# Mutating a nanobody against arsenate reductase

How can one binder satisfy a surface that is both oily and charged? This site on arsenate reductase mixes nonpolar side chains with lysines, a glutamate and a strand whose backbone can accept and donate hydrogen bonds. Covering the nonpolar parts is usually rewarded, while burying a polar group without a partner carries a cost. All structures and binding outcomes here are computed rather than measured.

Target sequence: MIVYGIPNCNTVKKAMTWLTDNGFKPEFHNFKKSGITAAKLHEWCAVFGWEKVLNKKGTTWRTLSPEQQAAVVDEESAVQLLLETTSAIKRPIVEVDDKAVLISFDEAQYQSVLK

Starting nanobody: QVQLVESGGGLVQAGGSLRLSCAASGRTSSLKIMGWFRQAQGKEREFVATIAITRPTIYYTNSVKGRFTISRDDATNTVYLQMNSLKPEDTAIYYCAATDFYYRGEYLEPDEMDYWGQGTQVTVSS

Predicted structure:
């Protein structure tokens, strides 16, 4: 089980704590330390849709110009932005056996998918 | 809540040795990794060594390999840093740190740690 995100994010900490408290042994992939590949981002977009993978509610998205925001219209343009700016990736992403199964944190959703 | 308390710092001449200890107390059953970071004056806090608690995984920063040894007492949640062949460049505040999670990679970042000690000064004179 691998959890992708940024340390010191409240949502990421909630997810990691819940997983550990429920007997899972997640390993954390830190975007700031290890980056992310285009192939992985395309895999996540295939599972969740690029609109869910792109975090439009964060400061990173809000600081882009209107022209930059308008340029993101499909998976390819979203992946290009996310490769340059990993802080705009919706986090965490949870993978089990190299397959993305969860995005963000919702306790009821985690219970339904993992238990 | 985990509390970390360092001891064993001090002044030592170059080529000498010190042994640092870090005792963890509180809700320590969640800990996955414990280790040491250091901060020299005017520099950022840097990774020194870590030991995983439930795995046989130990990492060192390159500048201390072969000179420093991290160890843990399995019964007491205490980690040690044996520092041999000390150099003036090793002068820093040494911080014990710990996290409730496993991280991928051969080194850890300060923002990946959940708990920090107050630090202990190590000064290596030439």
């Amino acid at each position: 089980m691998i959890v992708y995100g940024i340390p010191n994010c409240n949502t990421v900490k909630k997810a990691m704590t819940w997983l550990t408290d429920n007997g899972f042994k997640p390993e954390f992939h830190n975007f700031k330390k290890s980056g992310i590949t285009a192939a992985k981002l395309h895999e996540w977009c295939a599972v969740f849709g690029w609109e869910k993978v792109l975090n439009k509610k964060g400061t990173t998205w809000r600081t882009l110009s209107p022209e930059q925001q308008a340029a993101v219209v499909d998976e390819e343009s979203a992946v290009q932005l996310l490769l340059e700016t990993t802080s705009a990736i919706k986090r965490p992403i949870v993978e089990v056996d190299d397959k993305a199964v969860l995005i963000s944190f919702d306790e009821a959703q985690y219970q339904s998918v993992l238990k | 809540q985990v509390q970390l308390v360092e001891s064993g710092g001090g002044l030592v001449q170059a080529g000498g040795s010190l042994r640092l200890s870090c005792a963890a107390s509180g809700r320590t059953s969640s800990l996955k990794i414990m280790g040491w970071f250091r901060q020299a004056q005017g520099k950022e806090r840097e990774f020194v060594a870590t030991i995983a608690i439930t795995r046989p995984t130990i990492y060192y920063t390159n500048s201390v390999k072969g000179r420093f040894t991290i160890s843990r007492d399995d019964a007491t949640n205490t980690v040690y840093l044996q520092m041999n062949s000390l150099k003036p460049e090793d002068t820093a505040i040494y911080y014990c740190a710990a996290t409730d999670f496993y991280y991928r990679g051969e080194y850890l970042e300060p923002d990946e740690m959940d708990y920090w000690g107050q630090g202990t000064q190590v000064t290596v004179s030439s």

Residues are numbered sequentially along each chain, not by an antibody scheme. Mutations are always in the binder, and each design is built on and compared with the best design so far.

At the start, the binder's CDR3 loop makes most of the contacts. Its Y102 and R104 form backbone hydrogen bonds with target F28, with F101 and Y103 on neighboring nonpolar surface. Binder R55, in CDR2, forms a salt bridge with target E27, and binder E112 forms one with target K33.

## G105->D + Y107->I

What does G105->D + Y107->I do in CDR3?

Result: The design is inferior by the score, and the starting nanobody stays. Binder G105 has no lasting target contact, while Y107 rests against target K33 and hydrogen-bonds to it through the binder backbone. The mutant cannot be placed with confidence, so its contacts are unknown. Replacing a flexible glycine may strain the loop, but the two mutations are not separated here.

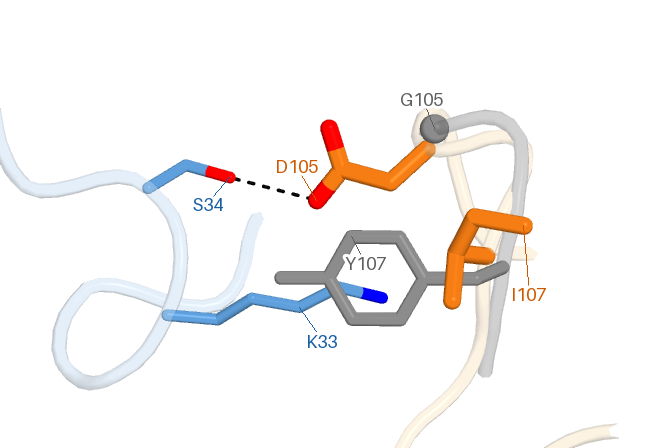
G105->D + Y107->I near target K33 and S34, with old side chains in gray, new ones in orange and target residues in blue. These views use one predicted model apiece and draw its polar contacts as dashes; only those that persist from model to model count as bonds in the text.

## D100->T + F101->W

How does the binder fare with D100->T + F101->W?

Result: Computed binding goes up, and both mutations are carried forward. Binder F101 touches target M16 and T17, whereas W101 spreads across P7, V12, K13, M16 and F28. Binder Y103 also gains contact with target P7 as E112 loses it. The larger indole plausibly covers this mostly nonpolar patch better. Position 100 makes no consistent contact either way, but an indirect contribution from threonine remains possible.

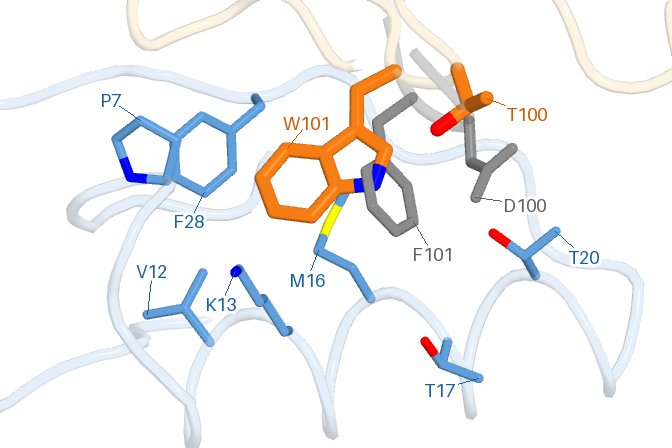
F101->W + D100->T with target P7, V12, K13, M16, T17, T20 and F28.

## E109->L

What follows from E109->L, which swaps an acid for a hydrocarbon?

Result: The mutation is predicted to be beneficial and joins the best design so far. Binder E109 lies against target K33 without forming a salt bridge, and leucine keeps that contact. Elsewhere, binder D111 gains a salt bridge with target K32. Lysine has a long nonpolar stem, so position 109 may need carbon to lay against it more than an opposite charge. The new salt bridge may also help.

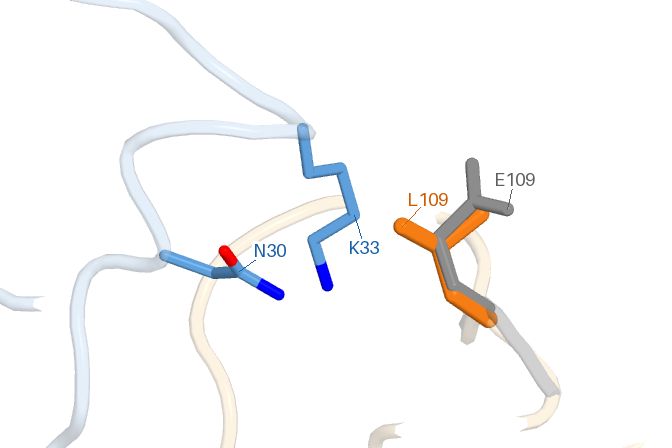
E109->L beside target N30 and K33.

## Y107->I

What is the effect of Y107->I alone?

Result: It is predicted to be neutral and is not kept. Isoleucine preserves the hydrogen bond from the binder backbone to target K33, but loses tyrosine's packing and its hydrogen bond to the K33 backbone. Those contacts appear dispensable. This casts suspicion on G105->D in the first design, although the surrounding sequence has since changed.

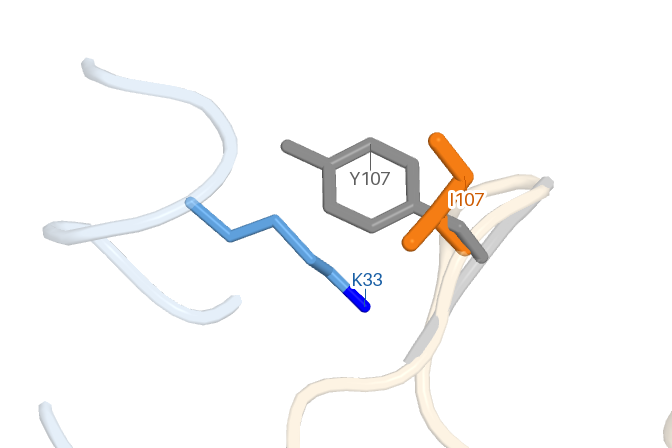
Y107->I beside target K33.

## I53->L + L109->G

What happens with I53->L in CDR2 and L109->G in CDR3?

Result: The design is expected to be a much weaker binder and is dropped. Position 53 has no persistent target contact with either residue, while glycine at 109 gives up the packing on target K33. The binder shifts, Y107 loses its hydrogen bond to the K33 backbone, and E112 stops packing against target N30. Removing the side chain at 109 is a likely cause, though I53->L may contribute.

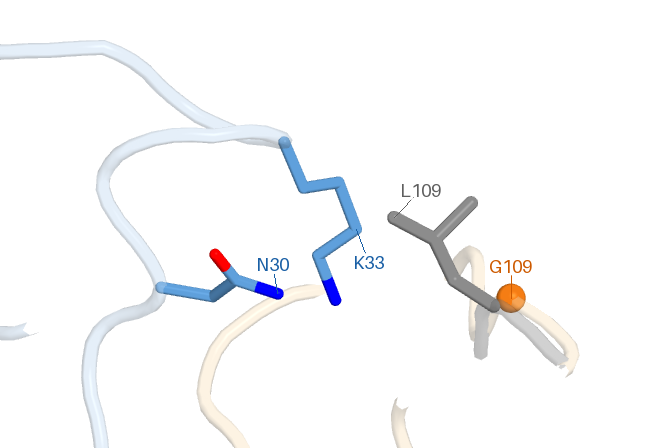
L109->G near target N30 and K33.

## Y102->L + E112->D

How does Y102->L + E112->D compare?

Result: Computed binding goes down sharply, so neither mutation is kept. Binder Y102 lies on target E27 and pairs with the F28 backbone, while E112 hydrogen-bonds to target N30 and forms a salt bridge with K33. No reliable binding arrangement emerges for the mutant. The shorter aspartate may fall short of its partners, or leucine may support the strand pairing less well.

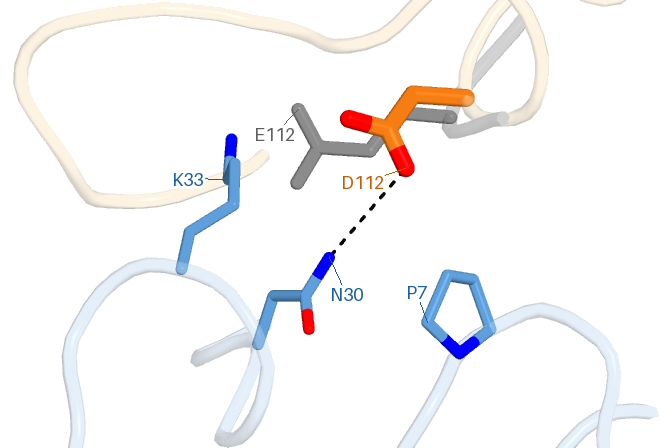
E112->D with target P7, N30 and K33.

## Y107->V

What does the small, branched side chain of Y107->V do?

Result: The design is about level by the score, and tyrosine stays. Like isoleucine, valine retains only the hydrogen bond from the binder backbone to target K33. Binder E112 also loses its packing on target N30, at little apparent cost.

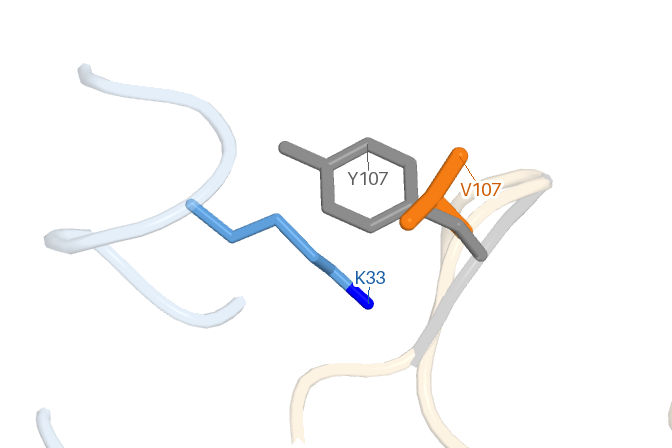
Y107->V beside target K33.

## Y107->F

What comes of removing the hydroxyl with Y107->F?

Result: Computed binding is essentially unchanged, and the mutation is not adopted. Phenylalanine keeps the binder's backbone hydrogen bond and the packing on target K33, but loses the bond to the K33 backbone. The hydroxyl therefore seems to add little.

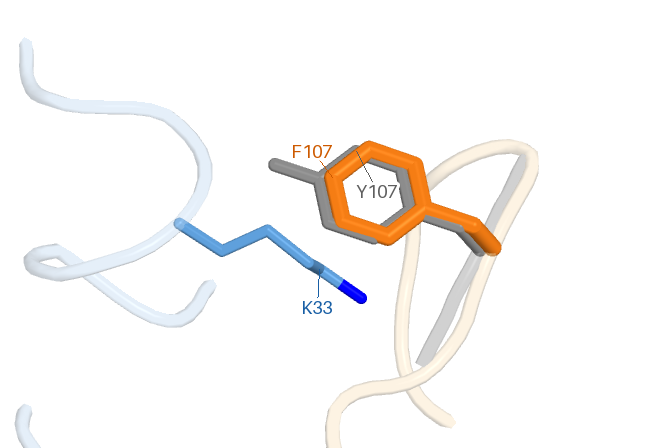
Y107->F beside target K33.

## W101->I

How does W101->I, from aromatic to aliphatic, affect the interface?

Result: The mutation is computed to be unfavorable, and tryptophan stays. Isoleucine still reaches target M16 and F28 but no longer touches P7, V12 or K13. A new salt bridge between binder R104 and target E27 does not make up the difference. The patch seems to need breadth as well as nonpolar character.

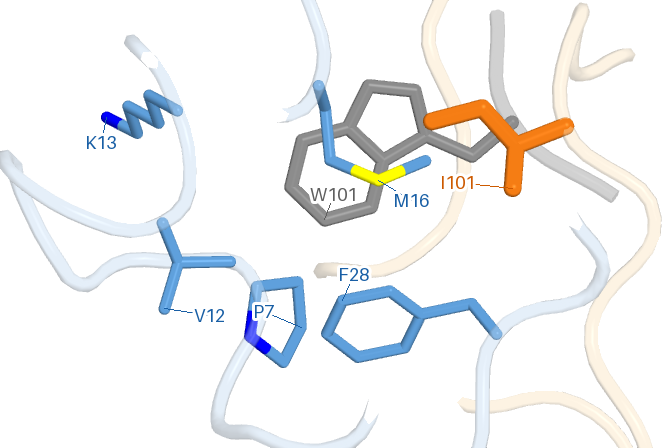
W101->I with target P7, V12, K13, M16 and F28.

## W101->Y + E112->M

What is the outcome of W101->Y + E112->M?

Result: The design is far inferior by the score and is set aside. Its position on the target is too uncertain to read contacts from. Tyrosine offers a smaller ring than tryptophan, and methionine cannot reproduce the salt bridge between binder E112 and target K33. Either change could be responsible, or both.

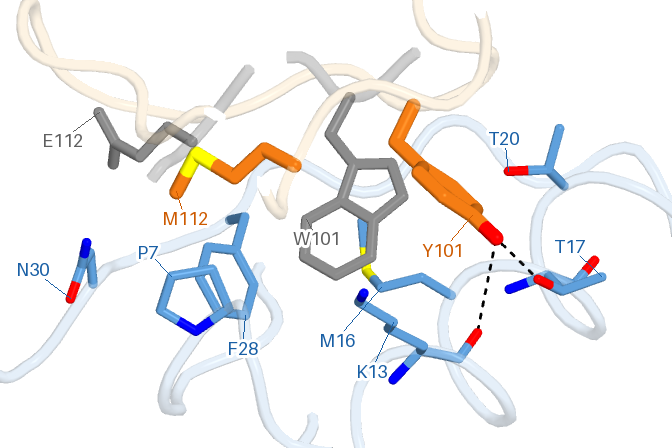
W101->Y + E112->M with target P7, K13, M16, T17, T20, F28 and N30.

## W101->L

What does W101->L do by itself?

Result: It is predicted to be strongly deleterious and is discarded. Of the target residues that tryptophan covers, leucine touches only M16, and binder E112 loses its packing on target K33. From tryptophan to isoleucine to leucine, computed binding falls as coverage shrinks, which suggests that covering this patch matters.

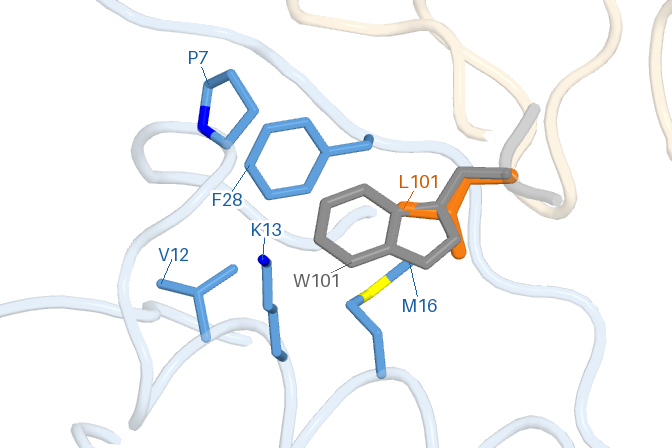
W101->L with target P7, V12, K13, M16 and F28.

## Y107->L

How does Y107->L fare?

Result: This design is expected to be a weaker binder, so tyrosine remains. Leucine keeps only the hydrogen bond from the binder backbone to target K33, just as the neutral isoleucine and valine do. The contacts do not explain the difference.

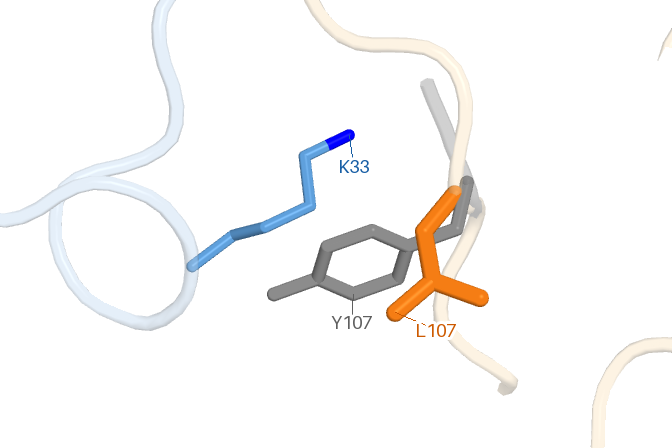
Y107->L beside target K33.

## W101->L + Y103->M

What happens when two rings are replaced in W101->L + Y103->M?

Result: The pair is computed to be highly unfavorable and is not kept. Binder W101 and Y103 both lie against target P7 and F28, and without them no dependable model of the complex is found. W101->L is already very costly alone, so this says little about methionine at 103.

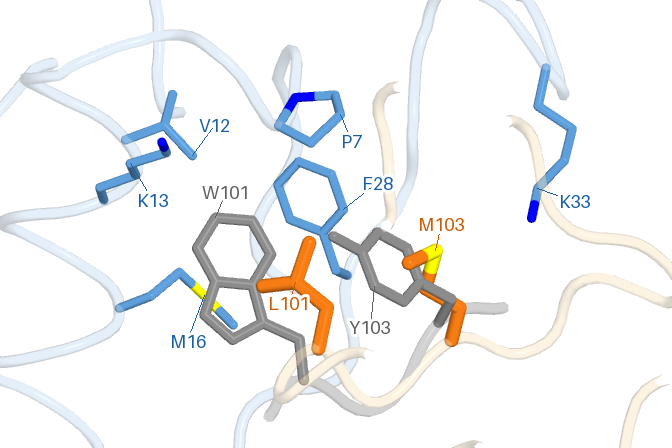
W101->L + Y103->M with target P7, V12, K13, M16, F28 and K33.

## Y103->F + L109->R

What does Y103->F + L109->R change?

Result: The pair is predicted to be neutral, leaving the best design so far in place. Binder F103 touches target P7 and F28 as tyrosine does, and R109 still packs against target K33 despite their like charges. Binder Y107 loses its bond to the K33 backbone, and D111 loses its salt bridge with target K32. Unless the mutations offset each other, the ring suffices at 103, and arginine's carbon stem can stand in for leucine at 109.

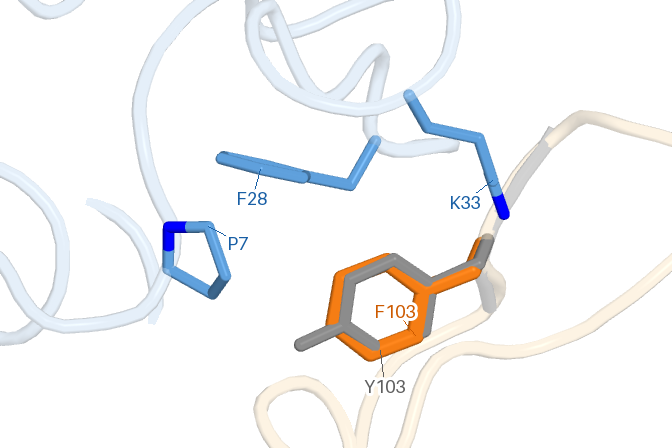
Y103->F with target P7, F28 and K33.

## Y103->R + L109->N

How does the binder respond to Y103->R + L109->N?

Result: Computed binding drops steeply, and the design is abandoned. The mutant has no trustworthy placement on the target. Arginine puts a charge where a ring meets target P7 and F28, and asparagine offers little nonpolar surface to target K33. Both are plausible costs, and neither is tested alone.

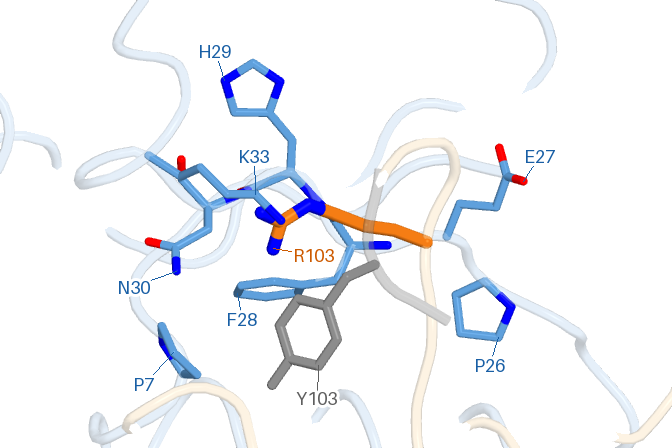
Y103->R laid onto the earlier design's pose, with target P7, P26, E27, F28, H29, N30 and K33.

## R104->L + M113->L

What is the effect of R104->L + M113->L?

Result: The design is superior by the score and becomes the best design so far. Like arginine, binder L104 packs against target I2, E27 and F28 and uses its backbone to hydrogen-bond with F28 and K33. Position 113 has no regular target contact before or after. Leucine at 104 may offer the same packing without a partly buried charge, but the unchanged contacts do not reveal which mutation helps.

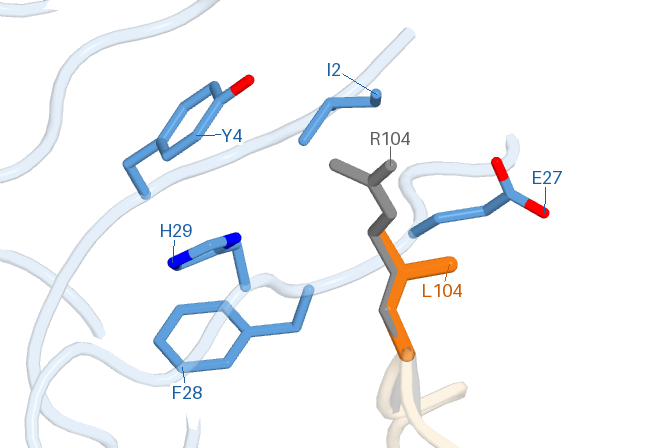
R104->L with target I2, Y4, E27, F28 and H29.

## K32->A + T57->S

What do the binder's K32->A in CDR1 and T57->S in CDR2 do?

Result: Computed binding stays about the same, and neither is kept. Neither position makes sustained contact with the target before or after, which is consistent with the lack of effect.

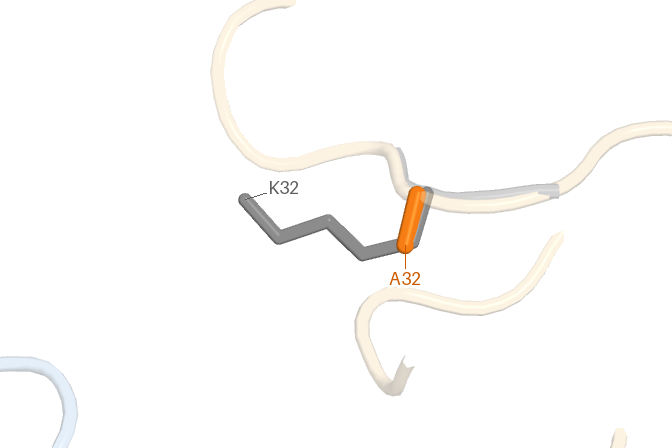
Binder K32->A, with no target residue close enough to be drawn.

## The best design overall

The best design carries D100->T + F101->W + R104->L + E109->L + M113->L. It is expected to be a much stronger binder than the starting nanobody, and its interface is predicted with confidence.

Final nanobody: QVQLVESGGGLVQAGGSLRLSCAASGRTSSLKIMGWFRQAQGKEREFVATIAITRPTIYYTNSVKGRFTISRDDATNTVYLQMNSLKPEDTAIYYCAATTWYYLGEYLLPDELDYWGQGTQVTVSS

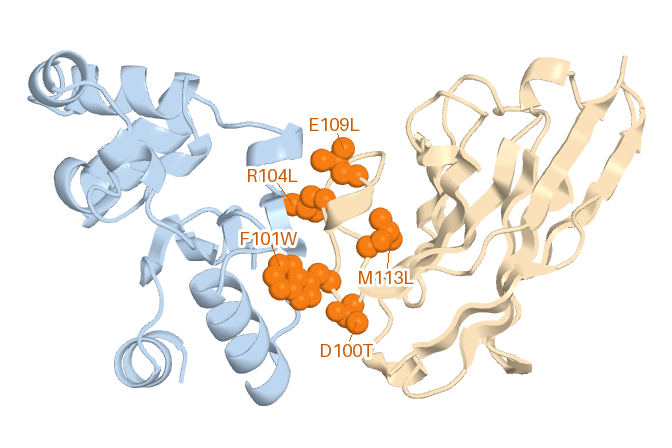
The whole final complex, with the target in pale blue, the binder in pale orange and side chains that differ from the start as orange spheres.

## What does this target want from a binder?

The predictions favor a CDR3 that pairs with the target strand and covers the nonpolar surface beside it. Tryptophan is the preferred residue at binder 101, spanning target P7, V12, K13, M16 and F28. Binder 102 and 104 supply backbone hydrogen bonds to target F28, with tyrosine and leucine in the best design. At 103, either tyrosine or phenylalanine appears to suit target P7 and F28.

Around target K33, the predictions favor leucine over glutamate at binder 109, with arginine apparently tolerated. Binder 107 seems to act mainly through its backbone and accepts tyrosine, phenylalanine, isoleucine or valine. The best design also keeps salt bridges from binder R55, D111 and E112 to target E27, K32 and K33, respectively, though none is tested in isolation.

The clearest things to avoid are isoleucine or leucine at 101 and leucine at 107. With less certainty, because these changes come only in pairs, the predictions also argue against aspartate at 105, leucine at 102, arginine at 103, glycine or asparagine at 109, and replacing the glutamate at 112.